Substitutions in a nanobody against human SRSF11

The target is human serine/arginine-rich splicing factor 11 (SRSF11): EVIQVTNVSPSASSEQMRTLFGFLGKIDELRLFPPDDSPLPVSSRVCFVKFHDPDSAVVAQHLTNTVFVDRALIVVPYAEG

The starting nanobody, numbered sequentially along its chain, is: QVQLVETGGGLVQPGGSLRLSCTASGFTFSSYAMYWVRQAPGKGLEWLSGISGSGGSTAYADSVKGRFTISRDNAKNTLYLQMNSLQPDDTAVYFCAKEGTIYWSGPDFDYWGQGTQVTVSS

Modelled complex:
């Protein structure tokens, strides 16, 4: 029930990510790396989203290649090690 | 193929210190920012710190600022996390991550590695 969203614009905020993925289902947790207020200069961010309903995580993976902010997202299942 | 291997975890008493290492292969290490993240039992992932590809810029989460120091040795393809003043709440599996991490599943490797367990307990 957790997805990993990569190739996220460094300009995207956790609020923007929550709005986008919240459309697909109730979110139990969302973490953006680096966080909204990080001064670290990066070329992209990674977001982890835990959905309440695992089916929402499956649907969310279809957003791969959808342009958000300035680039296409890559959405994959998160592997728990 | 991207591979990250974390080492240096262990059991330490409150107030103690540990230094974690993350050895990277499969990509041009110096071209990417690197992060440390952790996952405490029953919790989600928490971003702790990041360092630019050159090592010239660093960032820290408020929860670890002043106690943890991130560094890298680009000649050795190794990322470090010096952890001081450890408390029981720092107990977690610690992972290094490459900027723009993509999920990787299979028997051959893992972008995250297996992580390294840090346990802070008296």
């Amino acid at each position: 029930e957790v997805i990993q969203v990569t190739n996220v614009s460094p300009s995207a905020s956790s609020e923007q990510m929550r709005t986008l993925f919240g459309f697909l289902g109730k979110i139990d947790e969302l973490r953006l790396f680096p966080p909204d207020d990080s001064p670290l200069p990066v070329s992209s961010r990674v977001c982890f989203v835990k959905f309440h309903d695992p089916d929402s995580a499956v649907v969310a993976q279809h957003l791969t290649n959808t342009v958000f902010v300035d680039r296409a997202l890559i959405v994959v299942p998160y592997a728990e090690g | 193929q991207v591979q990250l291997v974390e080492t240096g975890g262990g059991l330490v008493q409150p107030g103690g210190s540990l230094r974690l290492s993350c050895t990277a292969s499969g990509f041009t290490f110096s071209s990417y920012a690197m992060y440390w993240v952790r996952q405490a039992p029953g919790k989600g992932l928490e971003w702790l710190s990041g360092i630019s590809g050159s090592g010239g810029s660093t960032a820290y989460a408020d929860s670890v600022k002043g106690r943890f120091t991130i560094s890298r040795d680009n000649a050795k393809n190794t990322l470090y996390l010096q952890m001081n003043s450890l408390q029981p709440d720092d107990t977690a599996v610690y992972f290094c991550a490459k900027e723009g991490t993509i999920y990787w599943s299979g028997p051959d490797f893992d972008y995250w590695g297996q992580g390294t367990q840090v346990t802070v307990s008296s």

All structures and effects here are computed, and none has been confirmed by experiment.

The first mutant is p.Tyr35Trp + p.Ala59Ser + p.Ile102Tyr: predicted binding stays as poor as at the start. These substitutions touch all three CDRs, but neither nanobody docks convincingly, leaving no contacts to interpret. The starting sequence remains the template.

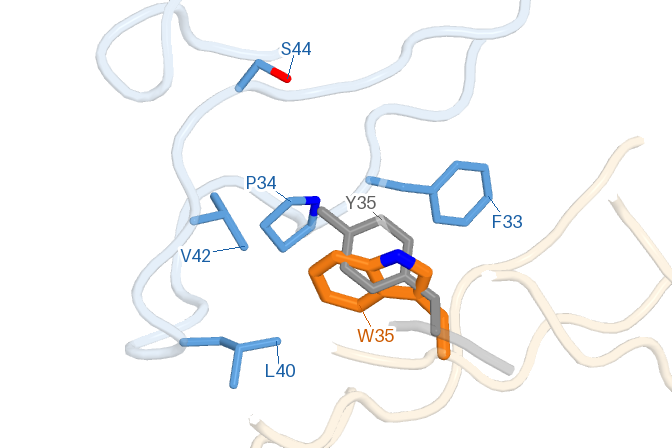
Binder p.Tyr35Trp is shown with target Phe33, Pro34, Leu40 and Val42 (old side chain gray, new orange, target residues blue). Each close-up shows one of several predicted models, with close polar atoms joined by dashes; only those that persist from model to model count as bonds in the text.

With p.Tyr35His + p.Ala59Gly + p.Trp104Leu installed, the nanobody is expected to be an equally poor binder. Making these side chains smaller produces no reliable placement, and the template stands.

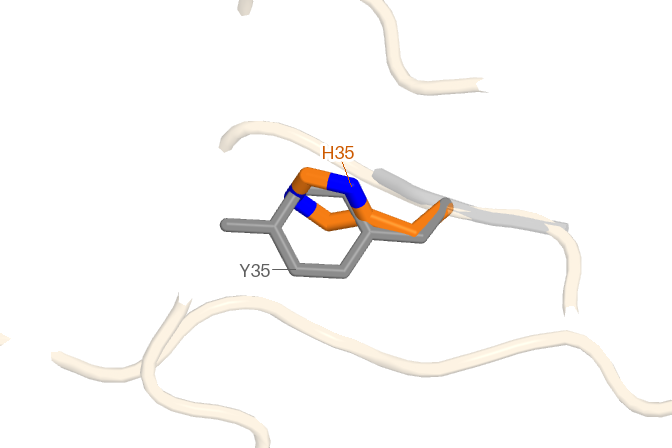
Binder p.Tyr35His is shown with the old binder overlaid on the new pose and no target residue near enough to draw.

Computationally, p.Pro107Tyr binds as poorly as the template. Replacing a rigid CDR3 proline with an aromatic residue does not by itself define a binding mode, and it is not kept.

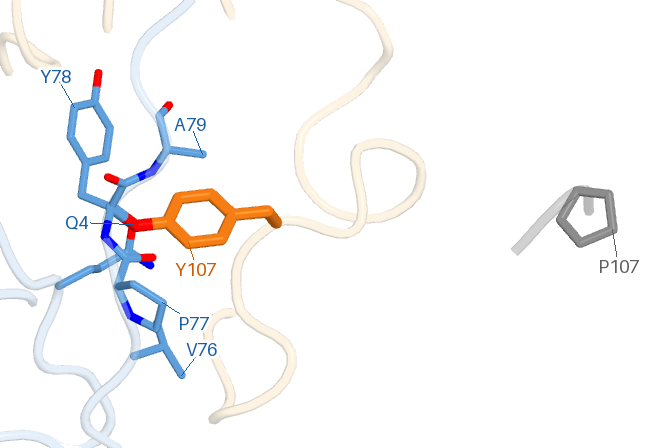
Binder p.Pro107Tyr is overlaid on the new pose beside target Gln4, Val76 and Tyr78.

For p.Ala59Ser + p.Asp62Arg, predicted binding stays put. An added CDR2 hydroxyl and a framework charge reversal leave the docking uncertain and the template unchanged.

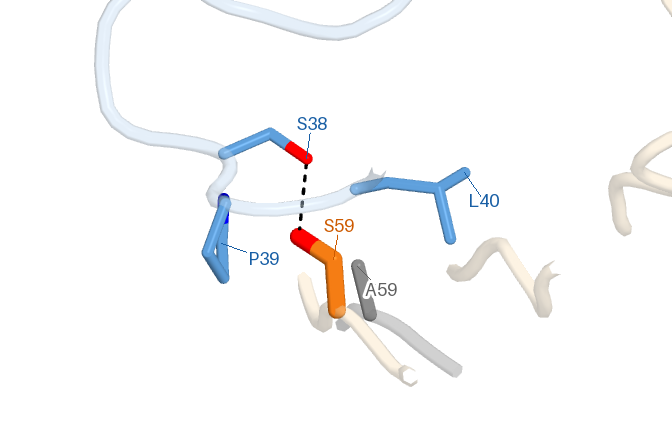
Binder p.Ala59Ser is shown with target Ser38, Pro39 and Leu40.

With p.Ser57Ile + p.Pro107Tyr + p.Phe109Ile, the nanobody is predicted to be a superior binder and becomes the template. A credible complex appears, with CDR2 Ile57 against target loop residues Pro39, Leu40 and Pro41. That nonpolar stretch plausibly suits isoleucine better than a small, polar serine. Binder Tyr107 and Ile109 make no consistent contact, but they could shape CDR3, so the credit belongs to the set.

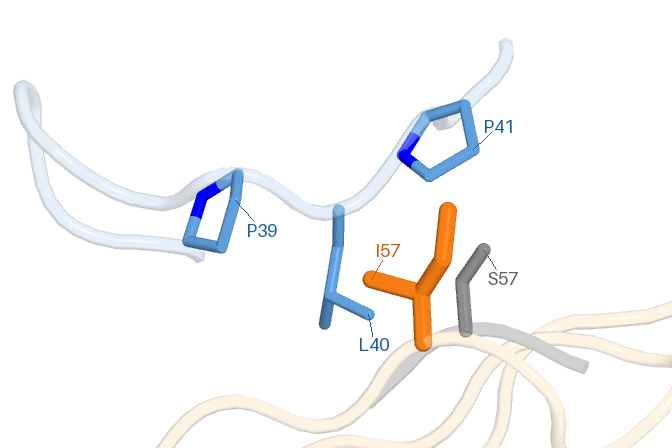
Binder p.Ser57Ile is shown with target Pro39, Leu40 and Pro41.

In the model, p.Ala59Ser + p.Asp62Arg + p.Ile102Tyr + p.Ile109Phe binds less well than the template and is dropped. Beforehand, binder Ala59 rests on target Pro39 and Leu40, and binder Ile102 on target strand residues Val46 and Phe48; afterwards, the placement is unreliable. Disturbing either patch could matter, as could an indirect effect from binder positions 62 and 109, which have no stable contacts to lose.

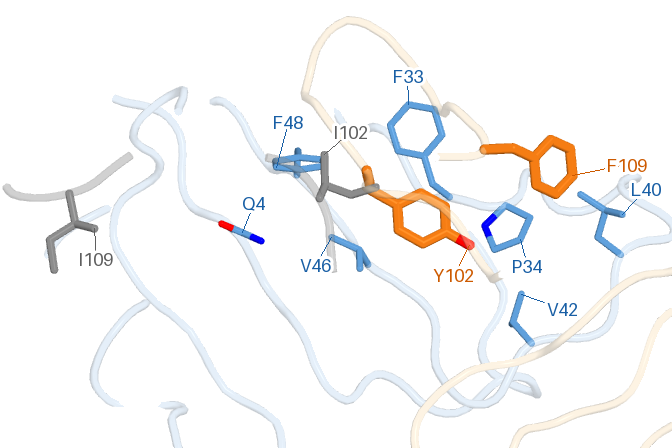
Binder p.Ile102Tyr + p.Ile109Phe is shown with target Phe33, Val46 and Phe48.

For p.Ala59Ser + p.Ile102Tyr + p.Gly106Thr, predicted binding falls sharply, and the template stays. The same contacting side chains change, and the docking again becomes uncertain. Binder Gly106 has no regular target partner, though threonine might restrict the CDR3 backbone in this setting.

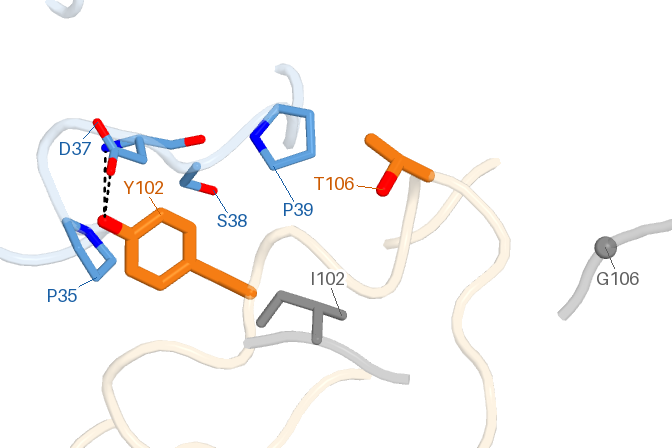
Binder p.Ile102Tyr + p.Gly106Thr is overlaid on the new pose beside target Pro35, Asp37, Ser38 and Pro39.

With p.Ile57Ser + p.Ala59Ser installed, the nanobody is expected to be an inferior binder and is set aside. Both side chains facing target Pro39 and Leu40 become serine, and the defined pose disappears. Lost nonpolar packing from binder Ile57 is a likely cause, though this pair does not isolate it.

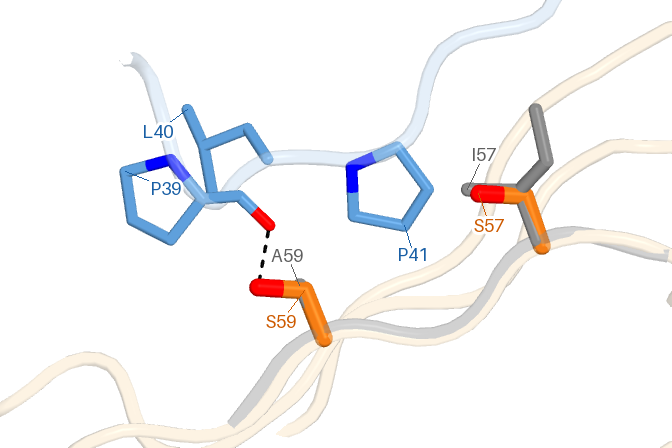
Binder p.Ile57Ser + p.Ala59Ser is overlaid on the new pose beside target Pro39, Leu40 and Pro41.

Computationally, p.Ala33Thr + p.Ala97Val + p.Ile102Tyr + p.Trp104Gly binds better than the template and replaces it. The pose shifts. Where CDR1 Ala33 only grazes target Val42, Thr33 packs against target Leu40 and Val42 and hydrogen-bonds to the Pro41 backbone. Threonine offers both a methyl and a hydroxyl, a sensible match for a nonpolar loop with accessible backbone.

There are losses too. Binder position 102 gives up target Val46 and Phe48 for a light touch on Asn7 and Arg71, removing binder Trp104 ends its contact with target Val76, and binder Tyr35 leaves target Leu40. Binder Val97 makes no lasting contact. The CDR1 gains may outweigh these losses, but the substitutions cannot be judged separately.

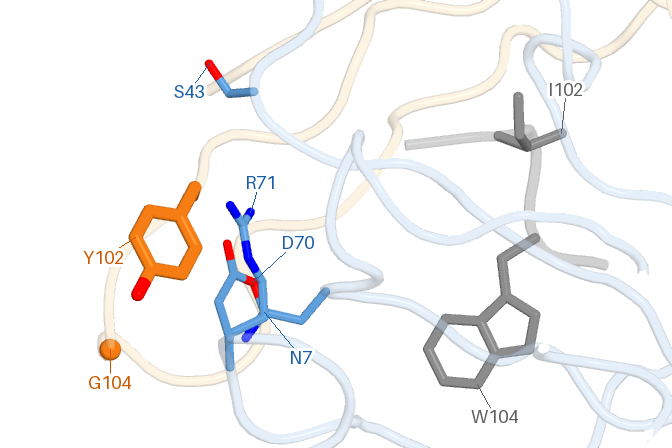
Binder p.Ile102Tyr + p.Trp104Gly is overlaid on the new pose beside target Asn7, Ser43 and Arg71.

For p.Glu99Leu + p.Tyr102Gln + p.Gly106Tyr + p.Asp110Val, predicted binding goes down, so the template holds. Binder Glu99 contacts target Val42 and hydrogen-bonds to the Ser43 backbone; leucine lies along target Ser44, Arg45 and Val46 without that bond. Binder Gln102 loses touch with the target, binder Tyr106 brushes target Asn65, and binder Val110 adds target Gln4 to Val46. Binder Asp108 even gains hydrogen bonds to target Thr6 and Ser44. The lost backbone bond may matter more than these additions.

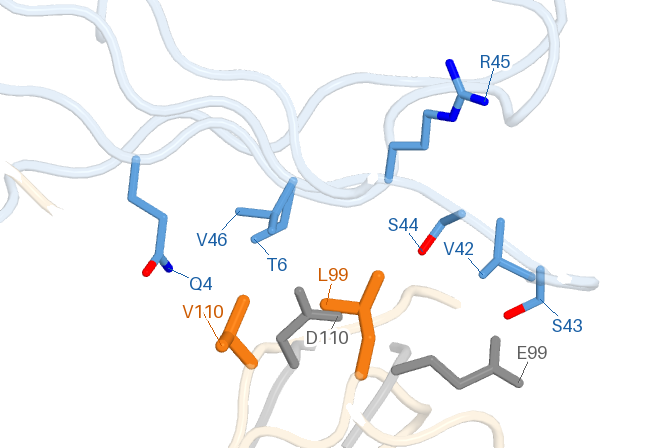
Binder p.Glu99Leu + p.Asp110Val is shown with target Gln4 and Val42 through Val46.

With p.Thr33Ser + p.Ser52Val + p.Glu99Thr + p.Ile109Leu, the nanobody is predicted to be a far weaker binder and is discarded. All are interface positions: binder Thr33, Ser52 and Glu99 hold the target loop from Leu40 to Ser43, and binder Ile109 meets target Thr6. No dependable pose survives, perhaps because so much of the grip on that loop changes at once.

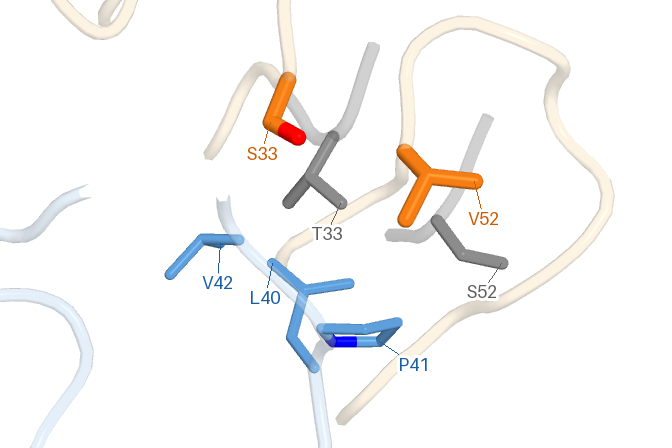
Binder p.Thr33Ser + p.Ser52Val is shown with target Leu40, Pro41 and Val42.

As modelled, p.Ala59Ser + p.Asp62Arg + p.Tyr103Thr + p.Gly106Thr + p.Asp108Glu binds more favorably and becomes the template. Binder Ser59 keeps alanine's contacts with target Pro39 and Leu40, while the other substituted positions have no persistent contact before or after. The new contacts lie elsewhere: binder Tyr102 settles against target Asn7 and makes a backbone hydrogen bond to Ser43, and binder Tyr107 reaches target Thr6. This suggests a better-seated CDR3. Serine at 59 and threonine at 106, both present in earlier losing mutants, are tolerated in this background.

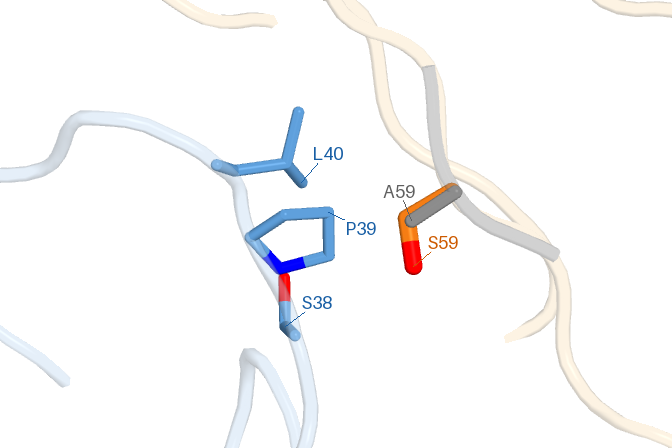
Binder p.Ala59Ser is shown beside target Ser38, Pro39 and Leu40.

For p.Tyr35Trp + p.Ile57Thr + p.Ser105Tyr, predicted binding is about level, and the template is retained. At binder position 35, the larger ring keeps target Pro34 but trades Leu40 for Phe33 and Val46. Binder Thr57 preserves isoleucine's contacts, and position 105 stays unengaged. Binder Phe95 and Trp112 pick up target Glu80 and Gly81, respectively, while binder Thr33 loses target Val42, so gains and losses may cancel.

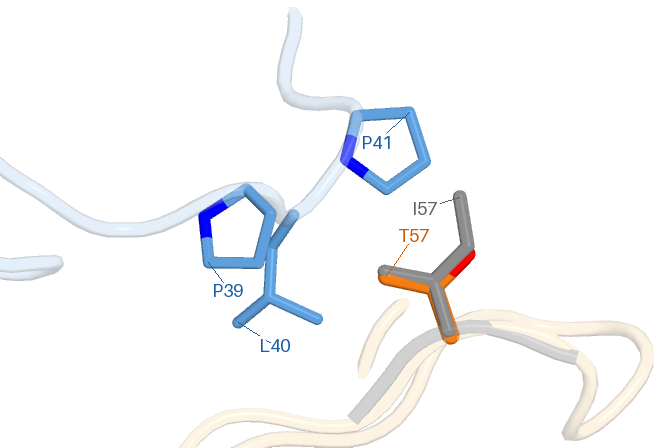
Binder p.Ile57Thr is shown with target Pro39, Leu40 and Pro41.

With p.Ile57Thr alone, the nanobody is expected to be a roughly equivalent binder, and the template keeps isoleucine. Threonine holds target Pro39 and Leu40 but loses Pro41, while binder Asp110 gains target Val46. A smaller beta-branched side chain seems sufficient here.

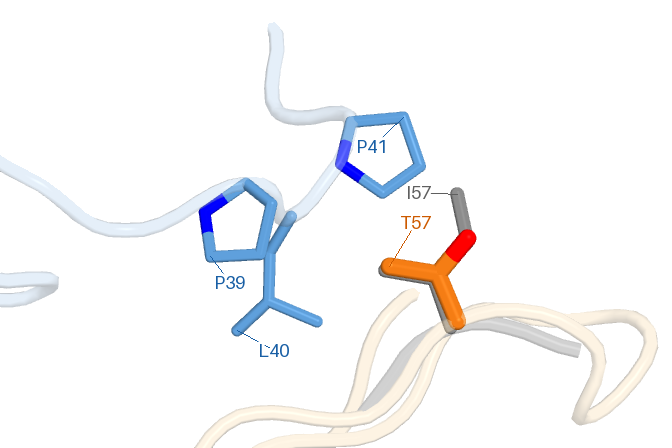
Binder p.Ile57Thr is shown beside target Pro39 through Pro41.

Computationally, p.Tyr35Phe binds better than the template and is adopted. The ring keeps target Pro34 and Leu40 and adds Val42. Only a hydroxyl is removed, so the gain belongs to this substitution. Phenylalanine probably fits this nonpolar patch without the cost of burying a polar group.

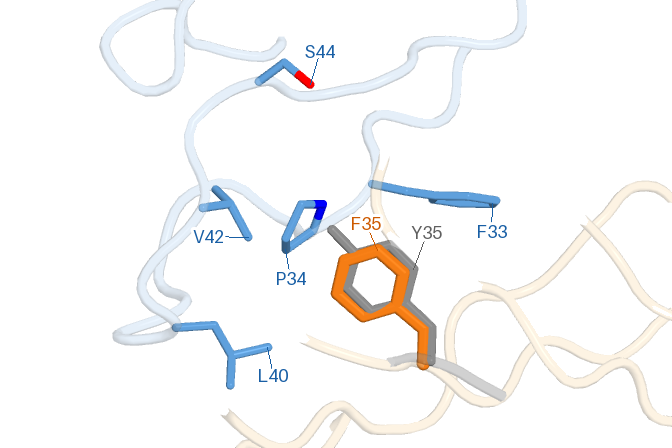
Binder p.Tyr35Phe is shown with target Phe33, Pro34, Leu40 and Val42.

For p.Thr33Glu + p.Thr101Ala + p.Tyr107Gln, predicted binding drops steeply, and the mutant is rejected. In the template, binder Thr33 grips target Leu40 through Val42, binder Thr101 skims target Ser43 and Ser44, and binder Tyr107 lies on target Thr6, Asn7 and Ile74. The mutant has no trustworthy placement. A charge beside the nonpolar loop and the loss of an aromatic ring are both plausible causes.

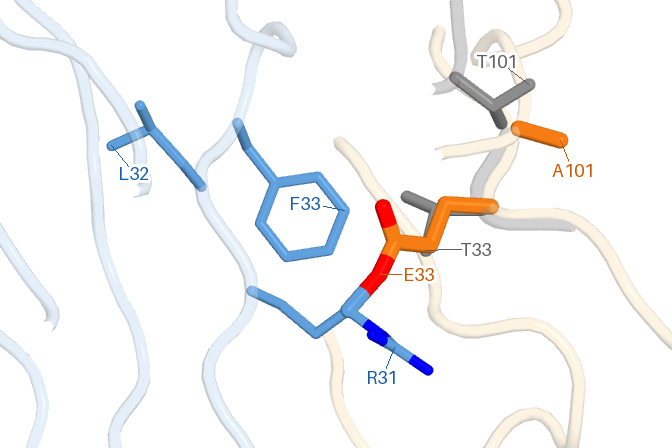
Binder p.Thr33Glu + p.Thr101Ala is overlaid on the new pose beside target Arg31, Leu32 and Phe33.

The best design overall is the template that includes p.Tyr35Phe: QVQLVETGGGLVQPGGSLRLSCTASGFTFSSYTMFWVRQAPGKGLEWLSGISGSGGITSYARSVKGRFTISRDNAKNTLYLQMNSLQPDDTAVYFCVKEGTYTGSTYEIDYWGQGTQVTVSS

It carries p.Ala33Thr + p.Tyr35Phe + p.Ser57Ile + p.Ala59Ser + p.Asp62Arg + p.Ala97Val + p.Ile102Tyr + p.Tyr103Thr + p.Trp104Gly + p.Gly106Thr + p.Pro107Tyr + p.Asp108Glu + p.Phe109Ile. Its predicted binding is far better than the starting nanobody's, with moderate confidence in the interface.

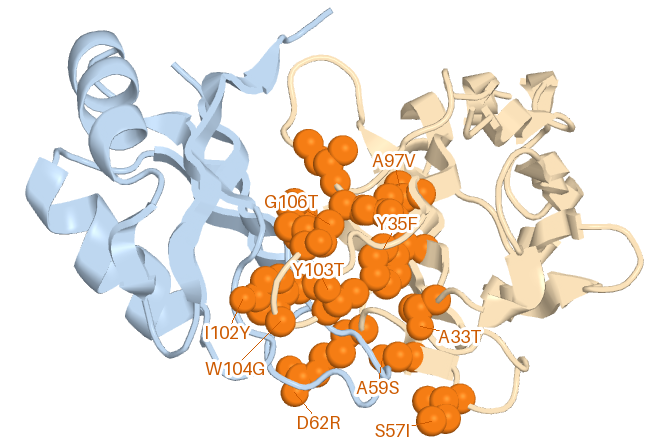
The final complex shows the target in pale blue and the binder in pale orange, with side chains that differ from the start as orange spheres.

The predictions favor a binder that wraps the target's Pro39 to Val42 loop in compact, largely nonpolar side chains. On the binder, that means threonine at 33 for packing and a bond to the target backbone, phenylalanine over tyrosine at 35, isoleucine or threonine at 57, and small residues at 52 and 59. Binder framework residues Val37, Leu45, Trp47 and Trp112 supply a hydrophobic surface around target Phe33 and Phe48. In CDR3, the favored design has backbone hydrogen bonds from Gly100 and Tyr102 to target Ser44 and Ser43, and tyrosines at 102 and 107 covering target Thr6, Asn7, Arg71 and Ile74.

The predictions disfavor combinations that put a charge at binder position 33, return 57 to serine, remove the hydrogen bond from Glu99, or replace either of those tyrosines with glutamine. Each of these warnings comes from grouped substitutions and may depend on the surrounding sequence and pose.